Engineer: The target is the DNA sulfur modification protein DndE from Alteromonadales.

Target sequence: MLPNSFSLNKTTEDRLKLLKLRTGVAPNVSARLAFFKSIHSGFKATNWGDYVIDGGLRLDKLTWLGSNQLVIETVLKSYYPRIESVTEMQRVWAMHVEHGSASFHNRYDLGDFVSEILK

Starting binder sequence: MKKSMLIVALAEAELAYNAVRLLRKDGFASEEAKAMLRNLAVQFEEIAKRAEKEYPEVSEEAKKVLKEVERDLQ

Predicted complex (target, then binder):
């Protein structure tokens, strides 16, 4: 469903790289946490045709999704059943990561970050 | 594993479990979803046991979550 390798938009990528400097959490891991935070909020992506994937960090699907690949792809398929292209699914995934990471800019250490994620 | 990685692994395991639980609440229930919840509960329990063994100060929150997961699956 998601492509074999993919990226985030530049703004989100930079946010996650900065978070790594403050907390030690790698971007592929914080992206998964952001994805789940977005899903739990009830957010649903719209207008993904206009969404630009312009980040430079291209990782393979296993690296982005880790041991939760089945969960994440099942969630995406369930909430976006009409998306048939991997390009559109990549955009929707990235939109969820961007949405869920919106509060990450103000997290100053690991404890603060984890509390925000689990709030 | 490092304490920081363990803390994050616990958080991710909890969020992954709750994502599938949300799918069921929203009407996307299936036998596959039930199997996923069981597997995620096992993964969480394994991480929580490691936390208790290696970093006891981390384990208190994990124990609370594990009780909630066990209750949910009964």
């Amino acid at each position: 469903m998601l492509p074999n390798s993919f990226s985030l938009n530049k703004t989100t990528e930079d946010r996650l790289k900065l978070l790594k400097l403050r907390t030690g959490v790698a971007p592929n891991v914080s992206a998964r946490l952001a994805f789940f935070k977005s899903i739990h909020s009830g957010f649903k992506a719209t207008n993904w045709g206009d969404y630009v994937i312009d980040g430079g960090l291209r990782l393979d699907k296993l690296t982005w999704l880790g041991s939760n690949q089945l969960v994440i792809e099942t969630v995406l398929k369930s909430y976006y059943p009409r998306i048939e292209s991997v390009t559109e699914m990549q955009r929707v995934w990235a939109m969820h990561v961007e949405h869920g990471s919106a509060s990450f800019h103000n997290r100053y250490d690991l404890g603060d970050f984890v509390s925000e994620i689990l709030k | 594993m490092k304490k920081s990685m363990l803390i994050v692994a616990l958080a991710e395991a909890e969020l992954a479990y709750n994502a599938v639980r949300l799918l069921r609440k929203d009407g996307f229930a299936s036998e596959e979803a039930k199997a996923m919840l069981r597997n995620l509960a096992v993964q969480f329990e394994e991480i929580a046991k490691r936390a208790e063994k290696e970093y006891p100060e981390v384990s208190e929150e994990a124990k609370k979550v594990l009780k909630e997961v066990e209750r949910d699956l009964q």

Analyst: All structures and binding effects here are predictions, so experiments might show something different.

Engineer: Is complex formation favoured or disfavoured by the binder mutations E12→W and L15→Y?

Analyst: Strongly disfavoured, in the prediction. Both sit on the binder's first helix. E12 forms a salt bridge with target R32 and a hydrogen bond to target N68, while L15 nestles among the target's hydrophobic L33, F36, I117 and L118. The mutant has no reliable placement, so lost charge pairing and crowding by the rings are only possible causes.

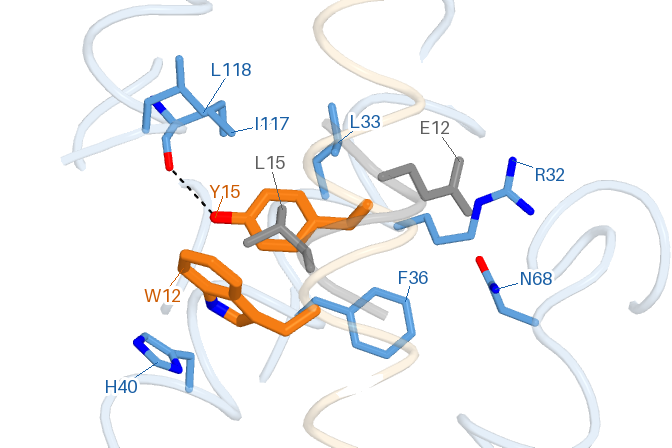
E12→W and L15→Y near target R32, F36 and I117, with old side chains gray, new ones orange and target residues blue. These views use one predicted model apiece and draw its polar contacts as dashes; the text follows the consensus of the predictions, so the two can differ.

Engineer: Can E12→L with F28→S be regarded as beneficial for engaging the target?

Analyst: No, it is predicted to be highly detrimental. Leucine cannot reproduce E12's polar bonds, and serine lacks the ring that F28, in a binder loop, lays against target S78 and Y79. No dependable complex emerges to show what replaces those contacts.

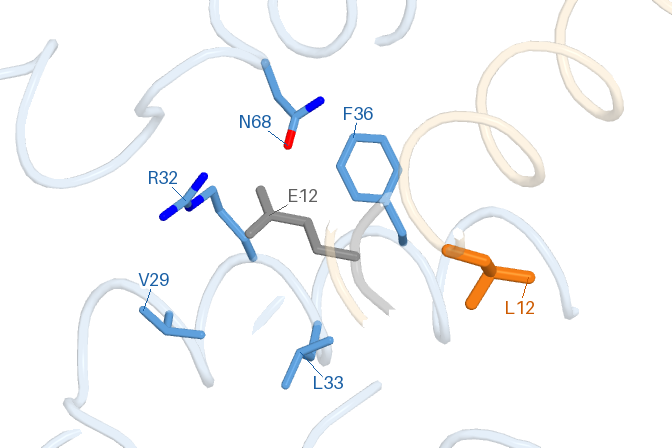
E12→L beside target R32, L33 and N68.

Engineer: Is the mutant with E12→K, A19→G and F28→Y worth pursuing for binding?

Analyst: No, it is expected to bind far worse, and its position on the target is uncertain. Lysine would bring a positive charge toward target R32. Glycine removes the methyl group resting on target F36 and may loosen the helix. Neither effect can be separated from the loop mutation.

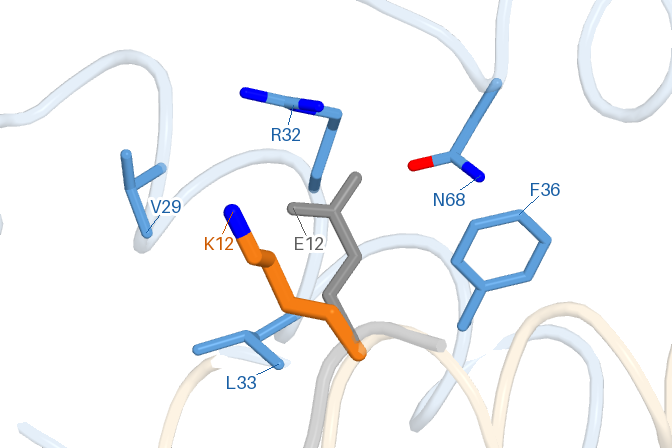
E12→K with target R32, F36 and N68.

Engineer: Do I7→V, A11→F and L23→I favour or disfavour the complex?

Analyst: They disfavour it, as modelled. On the first helix, F11 keeps alanine's contact with target L118 and adds target V114, which the shortened V7 now only grazes. Binder residue 23 trades target T74 for S78. Binder L15 also loses target L118, so the new ring may gain packing at its neighbours' expense.

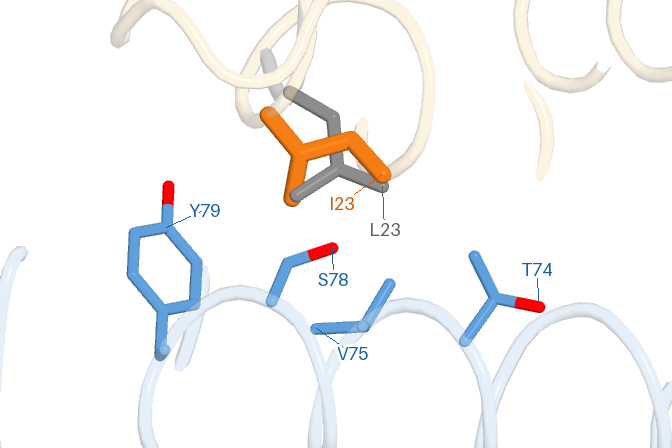
L23→I among target T74, V75, S78 and Y79.

Engineer: Is A11→F beneficial when paired with E12→D?

Analyst: No, the computed effect is severely detrimental. D12 retains the bonds to target R32 and N68 but no longer reaches target L33. F11 spreads across target V114, I117 and L118, while binder I7 and L15 lose their hold on those residues. Preserving the salt bridge is evidently not enough here.

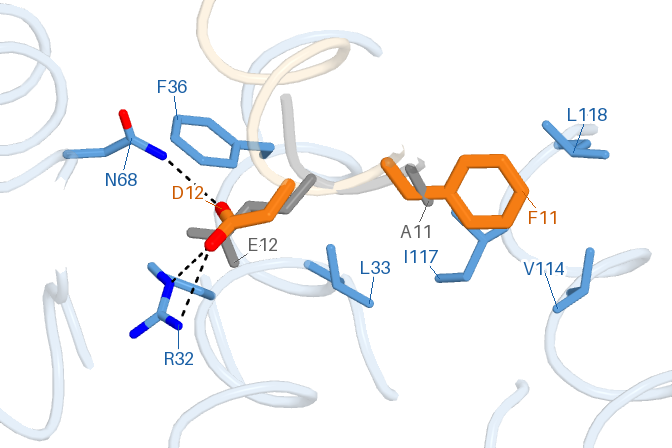
A11→F and E12→D with target R32, N68, V114 and L118.

Engineer: Is a mutant carrying A11→V, L15→I and Q43→K worth pursuing?

Analyst: No, predicted binding is much weaker. Binder residue 15 gains target K37 but loses target L33, L118 and its backbone hydrogen bond to target H40. V11 broadens its packing, and K43, on the second helix, only brushes target S67 and N68. Valine and isoleucine branch close to the backbone, which may change how the first helix sits; binder V20 also leaves target V71.

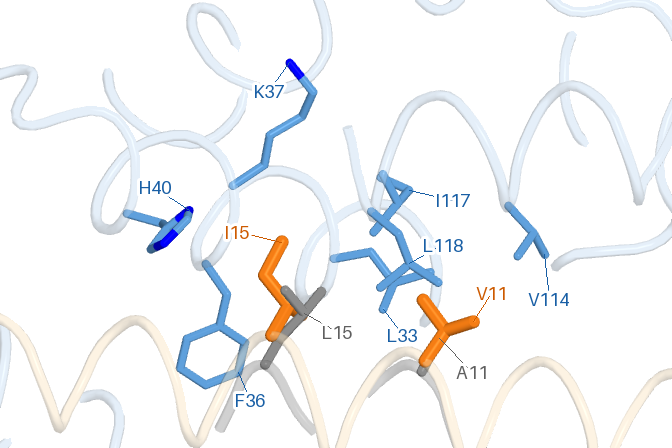
A11→V and L15→I near target F36, K37, I117 and L118.

Engineer: Is association favoured or disfavoured by L15→Q, L23→V and F28→N?

Analyst: Disfavoured, according to the prediction. Q15 adds a hydrogen bond to the backbone of target I117 but gives up target L33 and L118. V23 exchanges target T74 for S78, and N28 keeps little of the ring's packing. The new bond probably cannot repay the lost hydrophobic contact.

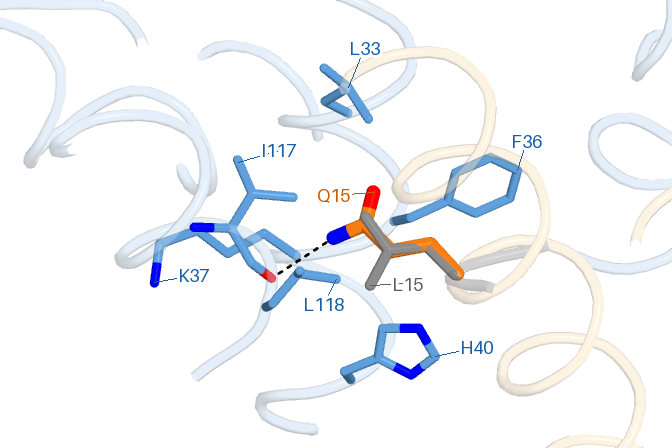
L15→Q beside target L33, F36, H40 and I117.

Engineer: Can E12→Q, A19→V and L23→S be considered beneficial?

Analyst: No, they are predicted to be very detrimental, leaving no trustworthy bound arrangement. Glutamine has glutamate's length without the charge that complements target R32. Serine would also offer little to target T74, V75 and Y79, where binder L23 rests, so charge may be only part of the cause.

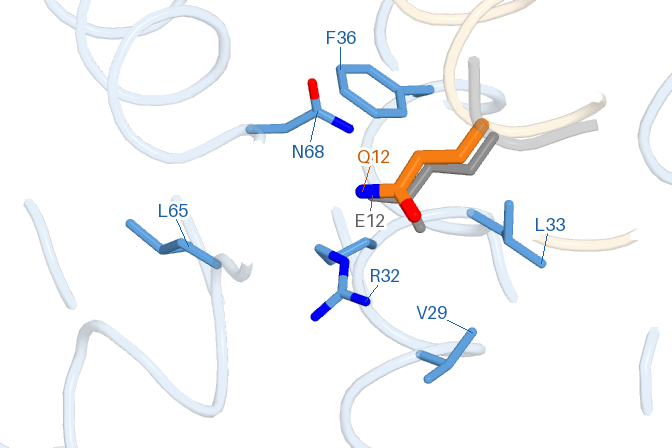
E12→Q, with the mutant laid onto the baseline's pose, near target R32, L33 and N68.

Engineer: Is E12→D with A19→H worth pursuing for binding?

Analyst: No, it binds far worse in the model. Aspartate shortens the reach toward target R32, and histidine puts a ring where alanine meets target F36. Either could spoil the fit, but the mutant's placement is too uncertain to tell. The starting design remains the baseline.

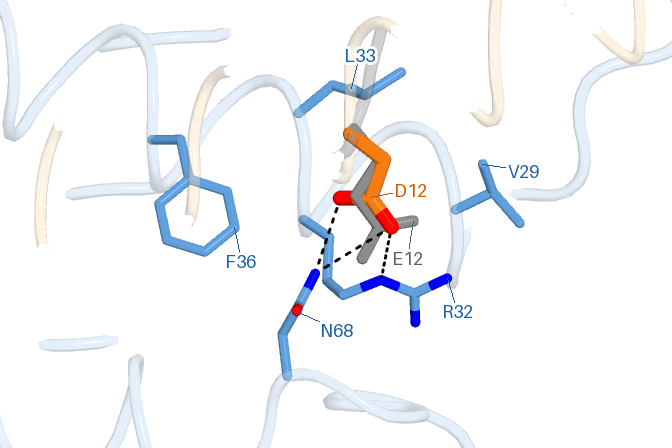
E12→D with target R32, L33 and N68.

Engineer: Is complex formation favoured or disfavoured by E14→K, A19→Q and A33→I?

Analyst: Favoured, in the prediction, and this mutant becomes the baseline. Where A19 touches target F36, the longer Q19 reaches target I39 and V75. Binder E12 picks up target F36, S4 meets target L110, and N39 bonds to the backbone of target S67, although some contacts go, including binder L15's bond to target H40. Neither K14 nor I33 makes steady target contact, so Q19 is a plausible contributor, but it is not isolated.

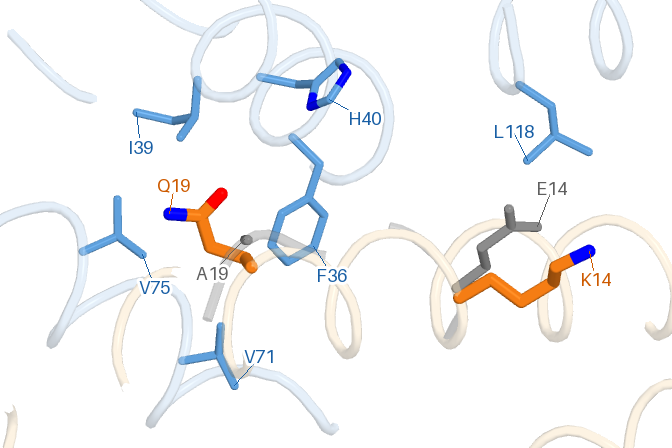
A19→Q and E14→K with target F36, I39, V75 and L118.

Engineer: On that baseline, are S4→Y and A11→L beneficial for engagement?

Analyst: No, they are predicted to be inconsequential, and neither is kept. Y4 adds target V114 to its contact with L110, and L11 adds target I117 to L118. Binder I7 loses target V114, however, so this hydrophobic patch may simply be shared out differently.

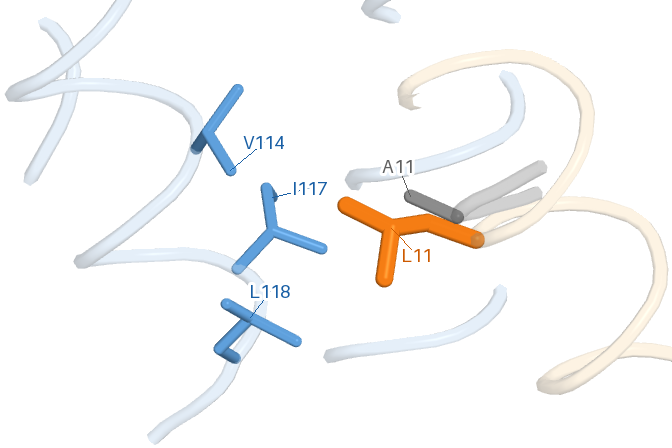
A11→L against target V114, I117 and L118.

Engineer: Is the A16→S, N39→K and Q43→H mutant worth pursuing?

Analyst: No, it is expected to bind worse. In the baseline's second helix, N39 hydrogen-bonds to the backbone of target S67, and Q43 to target N68. Both bonds disappear. S16 stays against target F36 and forms its own bond to N68, apparently without making up the difference.

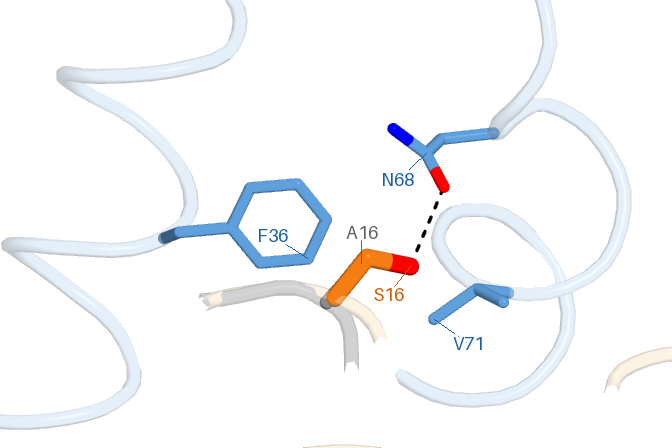
A16→S near target F36, N68 and V71.

Engineer: Do V8→L, F28→N and Q43→H favour or disfavour association?

Analyst: They heavily disfavour it, as computed. L8, on the first helix, keeps target V25 and adds F113. But the binder's loop lets go of target T74 and S78, H43 lacks the bond to target N68, and binder N39 loses its bond to target S67. Weakening two regions seems to outweigh the added packing.

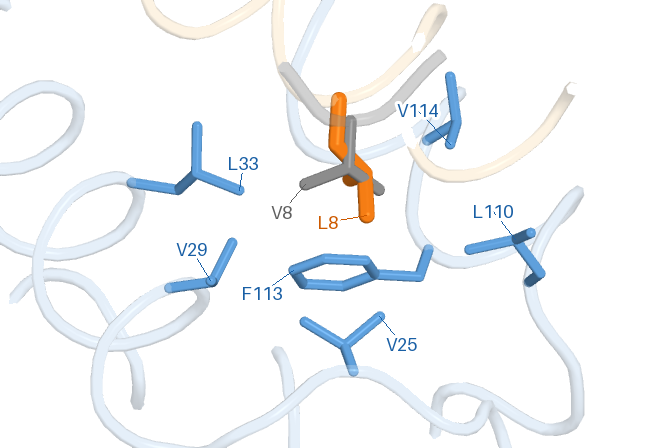
V8→L beside target V25 and F113.

Engineer: Can I7→L, L23→G and Q43→M be regarded as beneficial?

Analyst: No, the modelled effect is sharply detrimental. G23 has no side chain to meet target V75 and may destabilise the helix. M43 lies against target S67 and N68 without glutamine's hydrogen bond, and L7 scarcely reaches target V114. Any of these could contribute.

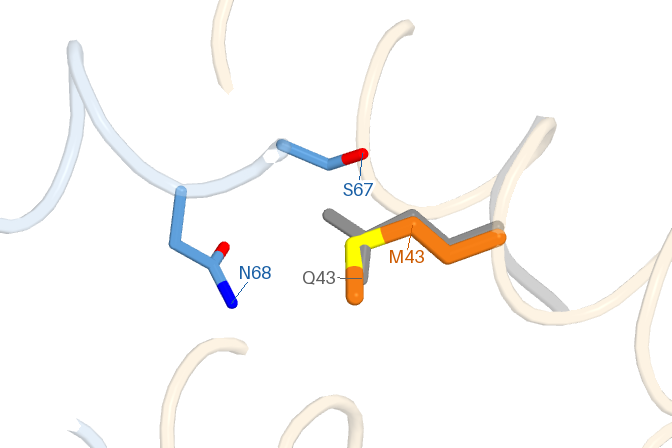
Q43→M next to target S67 and N68.

Engineer: Is A11→Y with E12→D worth pursuing for binding?

Analyst: No, predicted binding is far poorer. D12 keeps the salt bridge to target R32 but loses target L33, F36 and the bond to N68. Y11 gains target V114, while binder N39 loses its bond to target S67. Glutamate's extra carbon may be what lets it serve several partners at once.

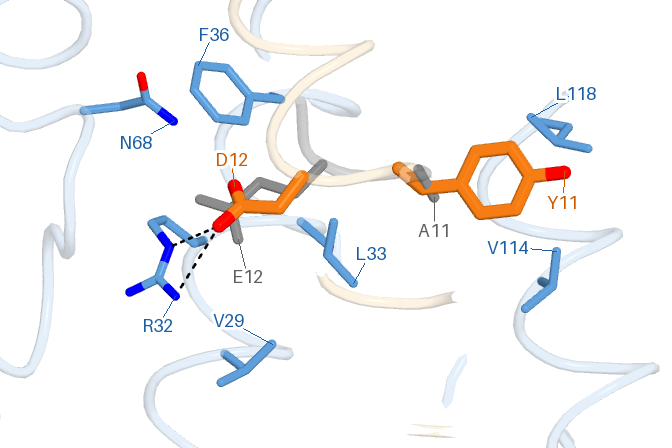
A11→Y and E12→D with target R32, N68, V114 and L118.

Engineer: Is the complex favoured or disfavoured by A11→S, E12→D and A35→E?

Analyst: Disfavoured, in the model. S11 holds target L118 as alanine does, and E35, on the second helix, packs more fully on target L70. D12 keeps target R32 and L33 but loses F36 and the bond to N68. The drop is smaller than when aspartate accompanies an aromatic residue 11, hinting that bulk there compounds the problem, though E35 clouds the comparison.

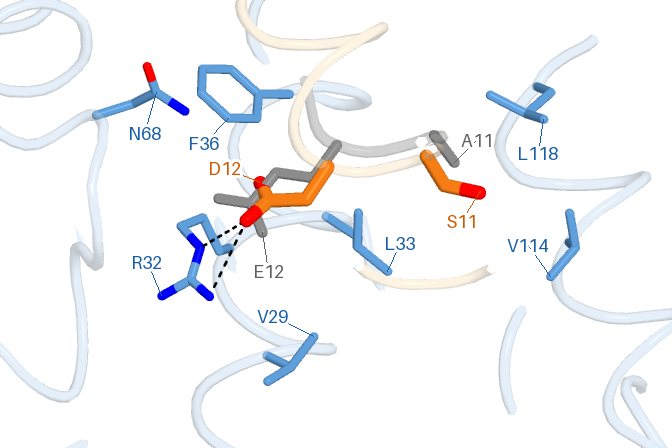
A11→S and E12→D near target R32, L33, N68 and L118.

Engineer: Can E32→V and E61→R be regarded as beneficial for engagement?

Analyst: Yes, they are predicted to be beneficial, and both are kept. Neither glutamate has a steady target contact. V32, on the second helix, only skims target L70, as R61, on the third, does target L118. Binder L10, A11 and K14 gain target L118, V114 and I117 respectively, while binder S4, I7 and E12 shed some packing. Such faint direct contacts do not explain the gain; a shift in seating or overall charge might.

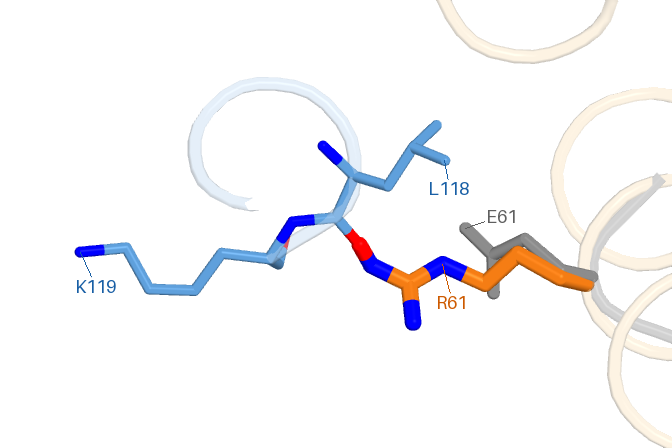
E61→R near target L118 and K119.

Engineer: Which design is best overall?

Analyst: That last mutant, which carries E14→K, A19→Q, E32→V, A33→I and E61→R. It is predicted to bind far better than the start, with a confidently modelled interface.

Final sequence: MKKSMLIVALAEAKLAYNQVRLLRKDGFASEVIKAMLRNLAVQFEEIAKRAEKEYPEVSERAKKVLKEVERDLQ

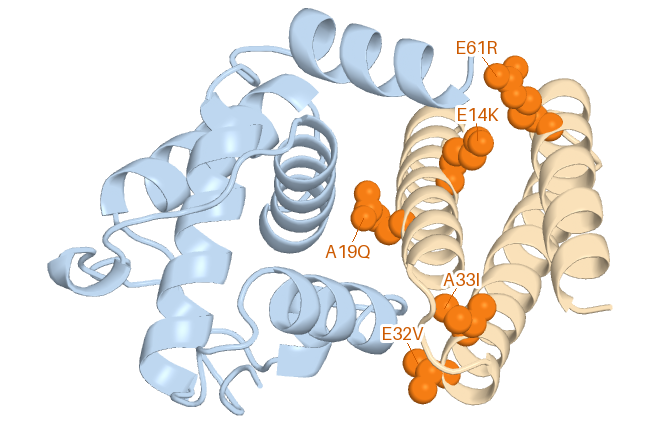
The final complex, with the target pale blue, the binder pale orange and side chains that differ from the start as orange spheres.

Engineer: What does this target want from a binder?

Analyst: The predictions favour a helix laid along its hydrophobic surface, with well-placed polar anchors. Glutamate at binder position 12 pairs with target R32 and bonds to target N68. Every mutant replacing it fares worse, even with aspartate, though each carries other mutations too. Glutamine at binder position 43 also bonds to N68, which histidine and methionine fail to do.

For packing, they favour binder L15 against target F36, F113 and I117, flanked by the small A11 and A16, with Q19 reaching target F36 and V75. Binder V20, L23, F28 and M36 supply hydrophobic cover for the target helix from L70 to S78.

The things to avoid appear to be losing charge or reach at binder position 12, replacing L15, and trimming L23 or F28. At binder position 11, leucine seems tolerated, whereas aromatic rings appear only in poorer mutants. An added contact is no guarantee of better predicted binding, because it often displaces one the binder already makes.